The target is a SUKH-3 domain-containing protein from Streptomyces.

Target sequence: MLPDGAWIMKPTFGYRDDAADIKELAEALGVELFSVGCESAEFSLILVDETGRFFLLHHTGGYYAGDSDFDAFRRFIEGEMLPDAEDYFV

Starting binder sequence: QNLRIVKVFEFFFYAFDKKTGKLVPSEATIVFYRPDDDDEDEDDGRPYASVKRDGKVEIINAKPLEELVEELVELLKEMFASALAALAAQ

Computed backbone of the complex, before any changes:
Amino acid sequence: MLPDGAWIMKPTFGYRDDAADIKELAEALGVELFSVGCESAEFSLILVDETGRFFLLHHTGGYYAGDSDFDAFRRFIEGEMLPDAEDYFV
Amino acid sequence: QNLRIVKVFEFFFYAFDKKTGKLVPSEATIVFYRPDDDDEDEDDGRPYASVKRDGKVEIINAKPLEELVEELVELLKEMFASALAALAAQ
Repeated sequence: MLPDGAWIMKPTFGYRDDAADIKELAEALGVELFSVGCESAEFSLILVDETGRFFLLHHTGGYYAGDSDFDAFRRFIEGEMLPDAEDYFV
Repeated sequence: QNLRIVKVFEFFFYAFDKKTGKLVPSEATIVFYRPDDDDEDEDDGRPYASVKRDGKVEIINAKPLEELVEELVELLKEMFASALAALAAQ
């Protein structure tokens, strides 16, 4: 997955339409996930777990976005392809 | 003098408004660029950024990607800190 668009960083307390999808991904990963923004071109959610790992939640599935905020920003700027979040499921 | 946009970030946070004494919504937009020319010079590989904040635009000189990414990390910290401050002010 190669992310496009802008990253819109916004602390939000919940998503009216996405809460179930976020919960499902969090359960599959065995973590808690917090929404910190979205990607504007395809409306992926940008999520962070309790250890600082970043994920994107797209309508096609979850993707691993980085080990940290630094890593996630670097991957996005450099246009790195993101592996499927399934590689990180418990 | 064509510039190629590499990526865009928008950050939403709260800032203290001295006129009203209240925290108000604020935003910053960071656009990463690379010079778009026919030259394959190694120096053309360095990105630089423009930052729009409070209606003002500032160009940051080209520098190593890692330094620009650290600025994004600091903005993310500011976003979370301002959100916490806004919550505590209730």

All structures and effects on binding described here come from computational prediction, not from laboratory measurement.

The first variant, Val69→Thr in the binder's helix, is predicted to be deleterious. Valine lies against target Phe70 and Arg74, and threonine keeps these neighbors while also reaching target Phe73. The two side chains are similar in shape, so the likely cost is placing a hydroxyl among aromatic rings, where a methyl group is better suited.

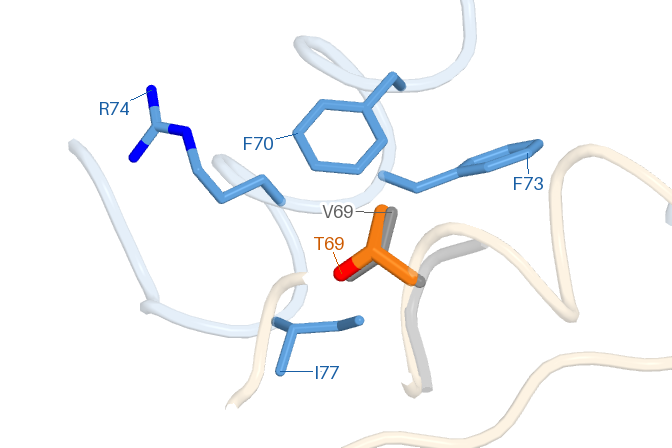
Val69→Thr beside target Phe70, Phe73, Arg74 and Ile77, with the old side chain gray, the new one orange and target residues blue. The close-ups each come from a single predicted structure, whose polar contacts are dashed; only those that persist from model to model count as bonds in the text.

Phe11→Glu/Phe32→Thr/Met79→Glu is predicted to destabilize the complex severely. In the incumbent, still the starting design, Phe11 touches target Met9, Phe32 touches target Ile77, and Met79 spans target Met9, Lys10 and Pro11. The variant cannot be placed reliably on the target. Trading these hydrophobic groups for polar or charged ones probably undermines the interface, though their individual shares are unknown.

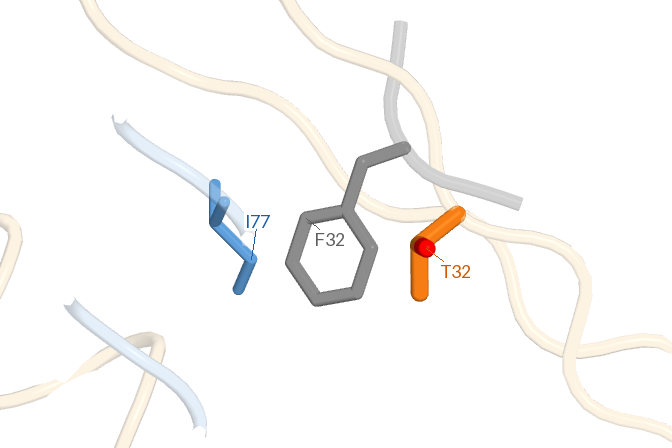
Phe32→Thr near target Ile77, with the variant laid onto the earlier design's pose.

For Leu76→Lys, the predicted effect is negative. Like leucine, lysine rests against target Asp69 and Phe73, and it adds a salt bridge to the aspartate. However, binder Met79 loses touch with target Met9 and Pro11. The ion pair apparently does not repay the loss of nonpolar packing in this part of the helix.

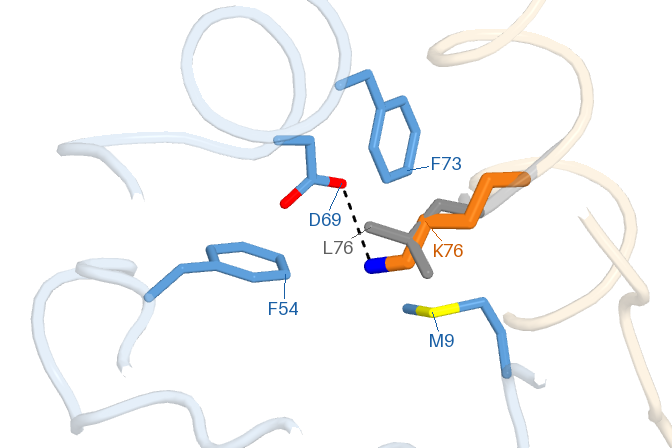
Leu76→Lys among target Met9, Phe54, Asp69 and Phe73.

Val8→Thr, in the binder's first strand, is predicted to be neutral. Both residues touch target Ala6 and hydrogen-bond through the backbone to target Trp7. The substitution that hurts at binder position 69 is tolerated here, perhaps because threonine suits a strand and the pairing needs only the main chain. Val8 stays.

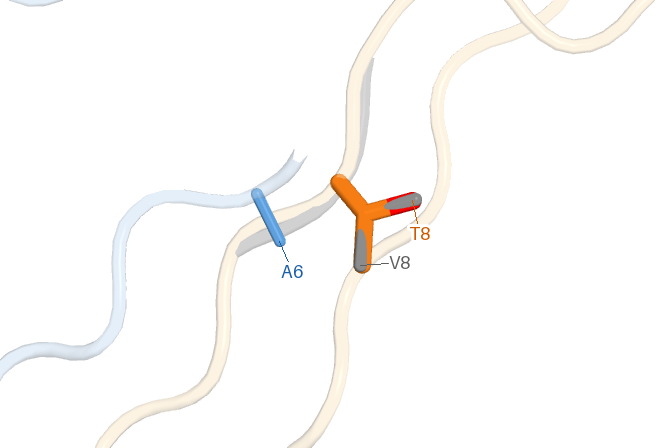
Val8→Thr next to target Ala6.

Glu10→Ile is predicted to be beneficial, and this variant becomes the incumbent. The position makes backbone hydrogen bonds to target Trp7 and Met9 before and after the change, so no new contact explains the gain. Isoleucine, being β-branched, may hold the strand in its pairing conformation better than glutamate does.

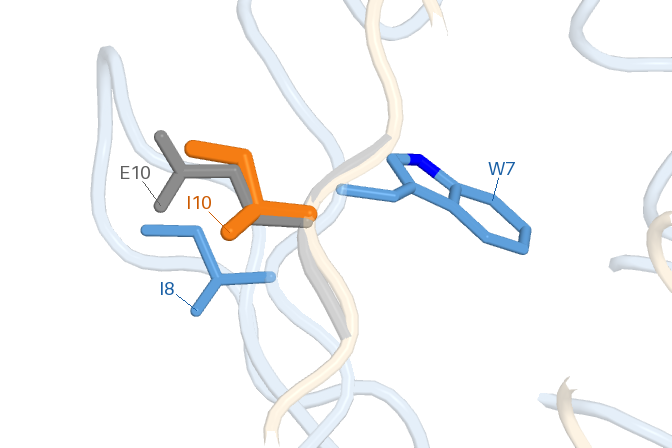
Glu10→Ile alongside target Trp7 and Ile8.

With Thr20→Lys, predicted binding is essentially unchanged. The residue sits in a binder loop, and neither side chain has a lasting contact with the target, so the added charge has nothing obvious to act on. The change is not kept.

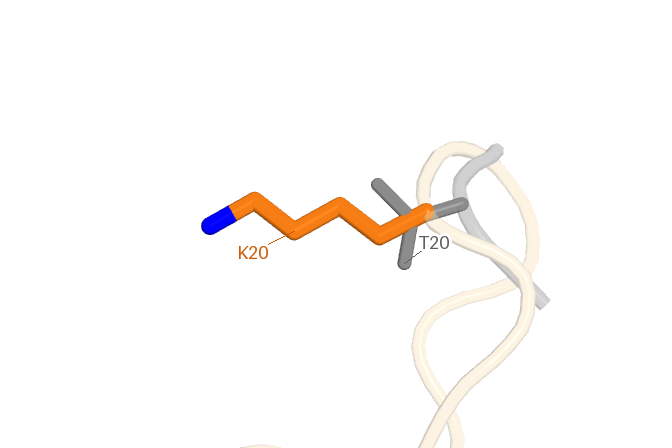
Thr20→Lys, with no target residue close enough to be drawn.

Gln1→Met/Val69→Thr/Glu70→Gln has a strongly negative predicted effect. In the incumbent, Gln1 does not engage the target, while Val69 and Glu70 both lean on target Phe70. No dependable binding arrangement emerges for the variant. Thr69 is a suspect, given its earlier showing, but this combination cannot separate it from the other changes.

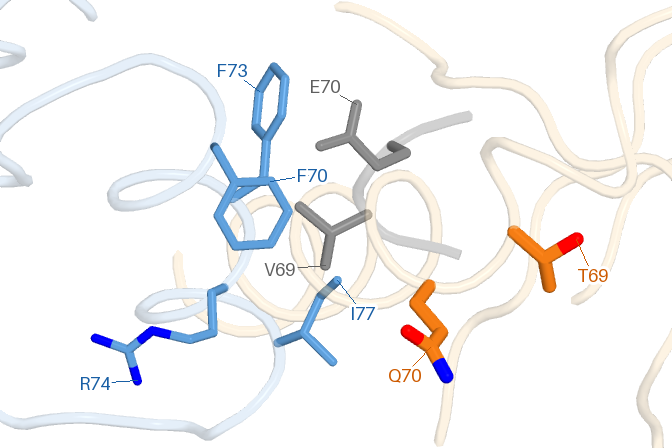
Val69→Thr/Glu70→Gln near target Phe70, Phe73, Arg74 and Ile77, with the variant laid onto the earlier design's pose.

Val69→Thr alone, now made with Ile10 in place, is predicted to be highly deleterious. Where valine sat against target Phe70 and Arg74, the prediction no longer settles on a bound arrangement. This change is therefore enough to produce a loss like the preceding one. Its size differs between backgrounds, but both single-change variants suggest that the site needs a nonpolar side chain.

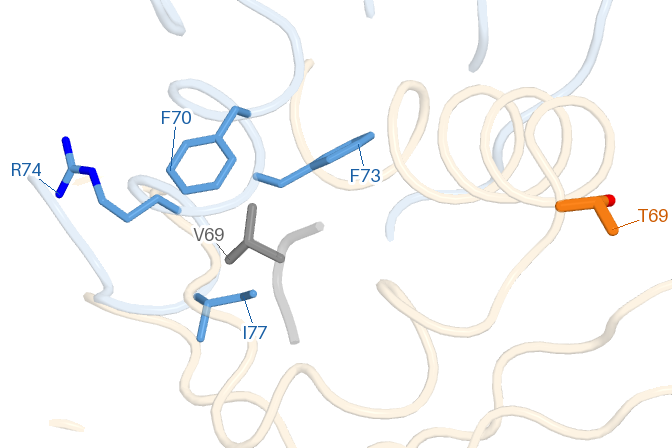
Val69→Thr near target Phe70, Phe73, Arg74 and Ile77, with the variant laid onto the earlier design's pose.

Lys7→Val, in the first strand, is predicted to destabilize the complex markedly. Valine retains lysine's contacts with target Phe76 and Ile77, and binder Arg34 gains hydrogen bonds to the backbone of target Ile77 and Glu78. Farther away, binder Leu76 parts from target Asp69, and binder Met79 from target Met9 and Lys10. The local contacts do not explain the loss; the shorter, uncharged side chain may alter how the whole binder sits.

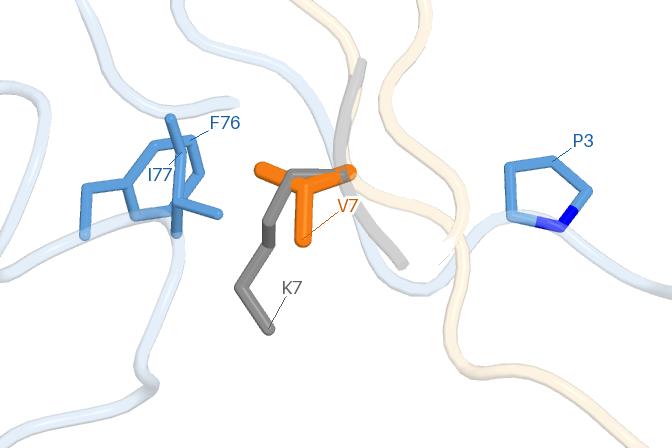
Lys7→Val near target Pro3, Phe76 and Ile77.

The predicted effect of Phe11→Leu/Leu72→Lys/Leu76→Phe is strongly negative. The incumbent's Phe11 meets target Met9, and both leucines meet target Phe73, whereas the variant's position on the target is uncertain. A lysine charge against that ring is a plausible cause, although reshaping the two hydrophobic residues could also contribute.

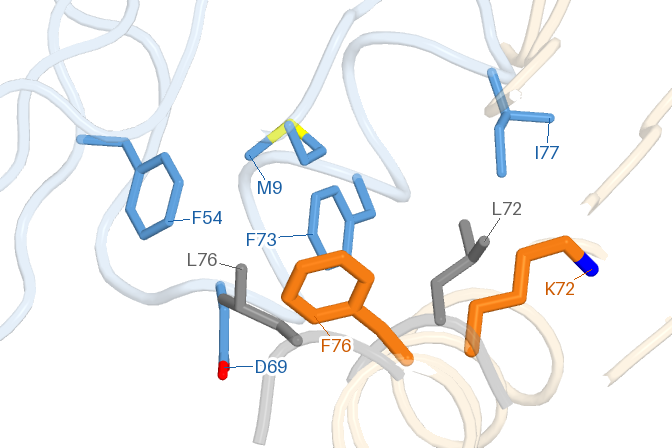
Leu76→Phe/Leu72→Lys near target Met9, Phe54, Asp69 and Phe73, with the variant laid onto the earlier design's pose.

Val8→Arg/Ile10→Leu/Glu66→Gln is predicted to be deleterious. Arg8 still touches target Ala6, Gln66 still touches target Phe70, and the backbone bonds to target Trp7 and Met9 survive. Leu10 even adds a contact with target Ile8, so the contacts offer no clear explanation. One possibility is that losing two β-branched residues makes the pairing strand less stable.

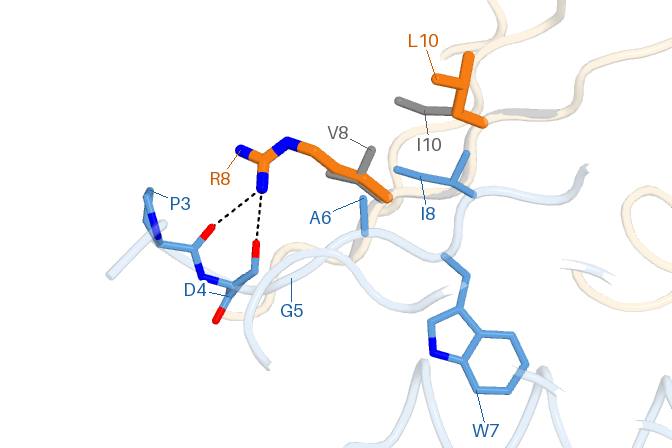
Val8→Arg/Ile10→Leu beside the target segment from Pro3 to Ile8.

Phe9→Ile comes out neutral in the prediction. In the first strand, phenylalanine sits among target Trp7, Phe73, Phe76 and Ile77. The smaller isoleucine keeps the aromatic partners but lets go of Ile77, while binder Phe11 picks up target Phe73, perhaps compensating. The pocket seems to accept either hydrophobic shape, and the incumbent retains Phe9.

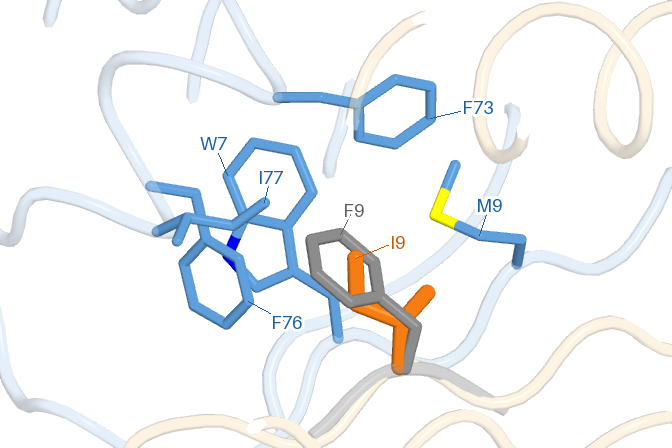
Phe9→Ile among target Trp7, Met9, Phe73, Phe76 and Ile77.

Ile10→Gly/Phe11→Met/Met79→Leu is predicted to destabilize the complex substantially. Gly10 preserves the backbone bonds and Met11 still meets target Met9, but Leu79 loses methionine's hold on target Met9, Lys10 and Pro11. Binder Leu87 gains target Pro11, while binder Leu65, Glu66 and Leu72 separate from target Ile77, Phe70 and Phe73, respectively. A more flexible strand and a shorter reach at position 79 may both loosen the fit.

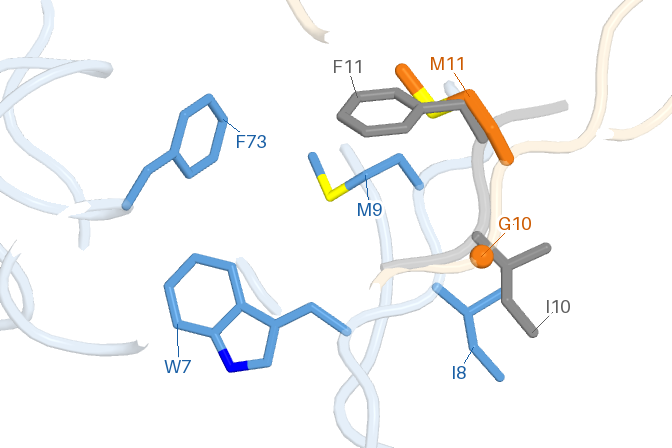
Ile10→Gly/Phe11→Met near target Trp7, Ile8, Met9 and Phe73.

For Lys7→Leu/Phe11→Gln/Leu76→Tyr, the prediction is a large negative effect. The binder settles differently, with Leu7 leaving target Phe76 and Ile77 to touch Ala6 and pair with Trp7. Gln11 only grazes target Met9, Lys10 and Pro11, and binder Phe9 loses target Trp7, Phe76 and Ile77. Tyr76 adds target Met9 to leucine's contacts and binder Arg34 bonds to the target backbone, but these gains apparently cannot offset the displaced strand.

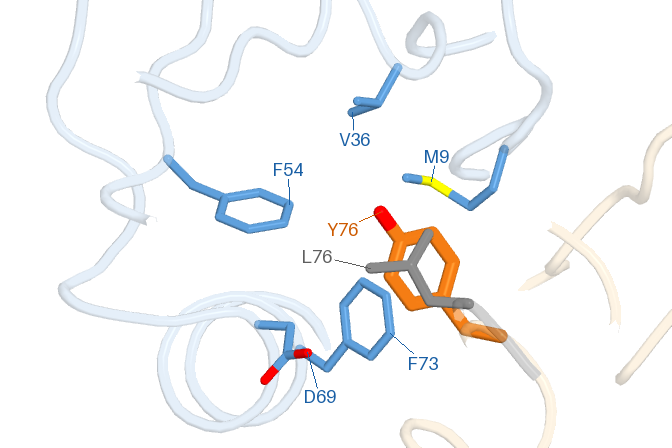
Leu76→Tyr among target Met9, Val36, Phe54, Asp69 and Phe73.

Phe9→Tyr/Leu65→Asn/Leu76→Trp is predicted to be severely deleterious, leaving no trustworthy model of the complex. It puts a hydroxyl into the pocket around target Trp7 and Phe76, a polar amide where Leu65 touched target Ile77 and Glu78, and a bulky indole by target Asp69 and Phe73. Added polarity or crowding could be responsible, and no change can be singled out.

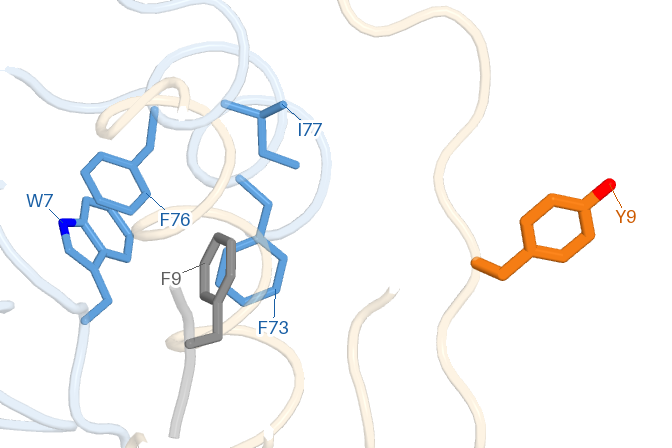
Phe9→Tyr near target Trp7, Phe73, Phe76 and Ile77, with the variant laid onto the earlier design's pose.

Leu72→Ala/Leu76→Tyr/Lys77→Glu is predicted to stabilize the complex, and all three changes pass into the new incumbent. Tyr76 keeps target Asp69 and Phe73 and extends to Met9 and Phe54. Ala72 still touches target Phe73 and may leave room for the larger ring. Glu77 replaces a lysine that had no persistent contact and lies near target Asp69, a pairing of like charges that would not be expected to help.

Elsewhere, binder Lys7 gains a salt bridge to target Asp4, and binder Arg34 bonds to the backbone of target Ile77, which binder Leu65 no longer touches. The broader packing of Tyr76 is an attractive explanation, but it is not tested alone and also appears in an earlier losing variant, so the credit belongs to the combination.

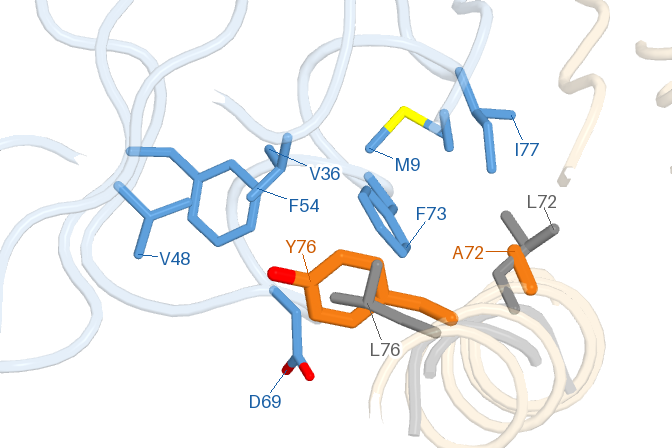
Leu76→Tyr/Leu72→Ala among target Met9, Val36, Val48, Phe54, Asp69 and Phe73.

Leu23→Tyr, in the binder's second strand, has a large negative predicted effect. Leucine has no regular target partner, whereas tyrosine reaches target Pro11 and the binder moves. Binder Val8 takes over target Phe76 and Ile77 from Lys7, which also loses its salt bridge, and binder Phe9 now pairs with target Trp7. The new contact seems to come at the price of a slipped strand register.

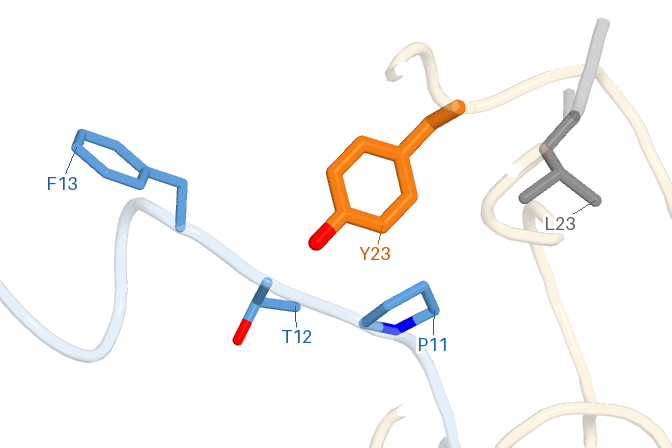
Leu23→Tyr near target Pro11, Thr12 and Phe13, with the old binder laid onto the new pose.

Glu66→Asp is predicted to be neutral. This helix residue lies against target Phe70 in both forms, and shortening it while keeping its charge seems to matter little. Glu66 is retained.

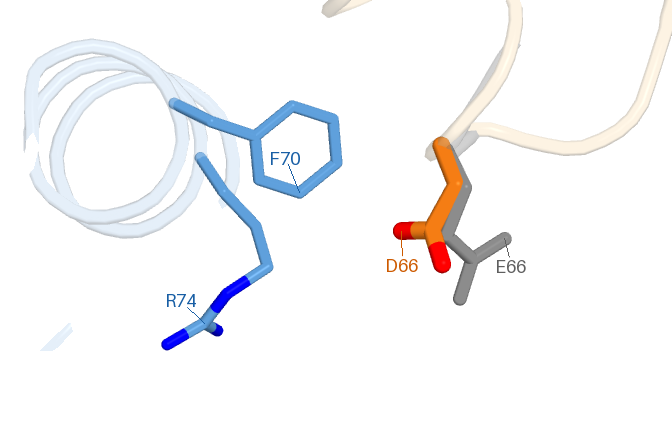
Glu66→Asp beside target Phe70 and Arg74.

The best design overall carries Glu10→Ile/Leu72→Ala/Leu76→Tyr/Lys77→Glu. It is predicted to bind better than the starting design, and its interface is modelled with confidence.

Final binder sequence: QNLRIVKVFIFFFYAFDKKTGKLVPSEATIVFYRPDDDDEDEDDGRPYASVKRDGKVEIINAKPLEELVEEAVELYEEMFASALAALAAQ

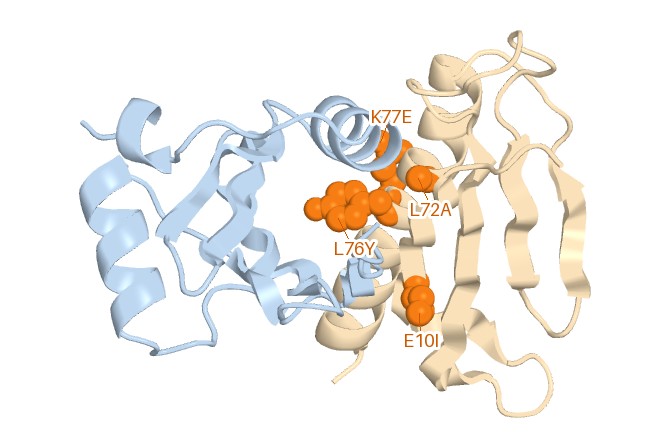
The whole final complex, with the target pale blue, the binder pale orange and the side chains that differ from the start as orange spheres.

For this target, the predictions favor a binder that pairs a strand with target Trp7 and Met9 while covering the hydrophobic helix face formed by target Phe70, Phe73, Phe76 and Ile77. Binder positions 8, 10 and 12 supply the backbone bonds, with valine or threonine suitable at 8 and isoleucine preferred to glutamate at 10. Position 9 takes phenylalanine or isoleucine. Lys7 is worth keeping, as are Phe11 and Met79 against target Met9, although those two are changed only in combinations.

On the binder's helix, the predictions favor nonpolar Val69 and, as a set, small Ala72, aromatic Tyr76 and Glu77. Position 66 accepts either acidic residue, and loop position 20 tolerates lysine. They disfavor a hydroxyl at 69, lysine at 76 even with its salt bridge, and tyrosine at 23, which shifts the strand pairing. Added contacts, including the hydrogen bonds from binder Arg34, appear in losing variants too, and seem worthwhile only when the strand register and hydrophobic packing remain intact.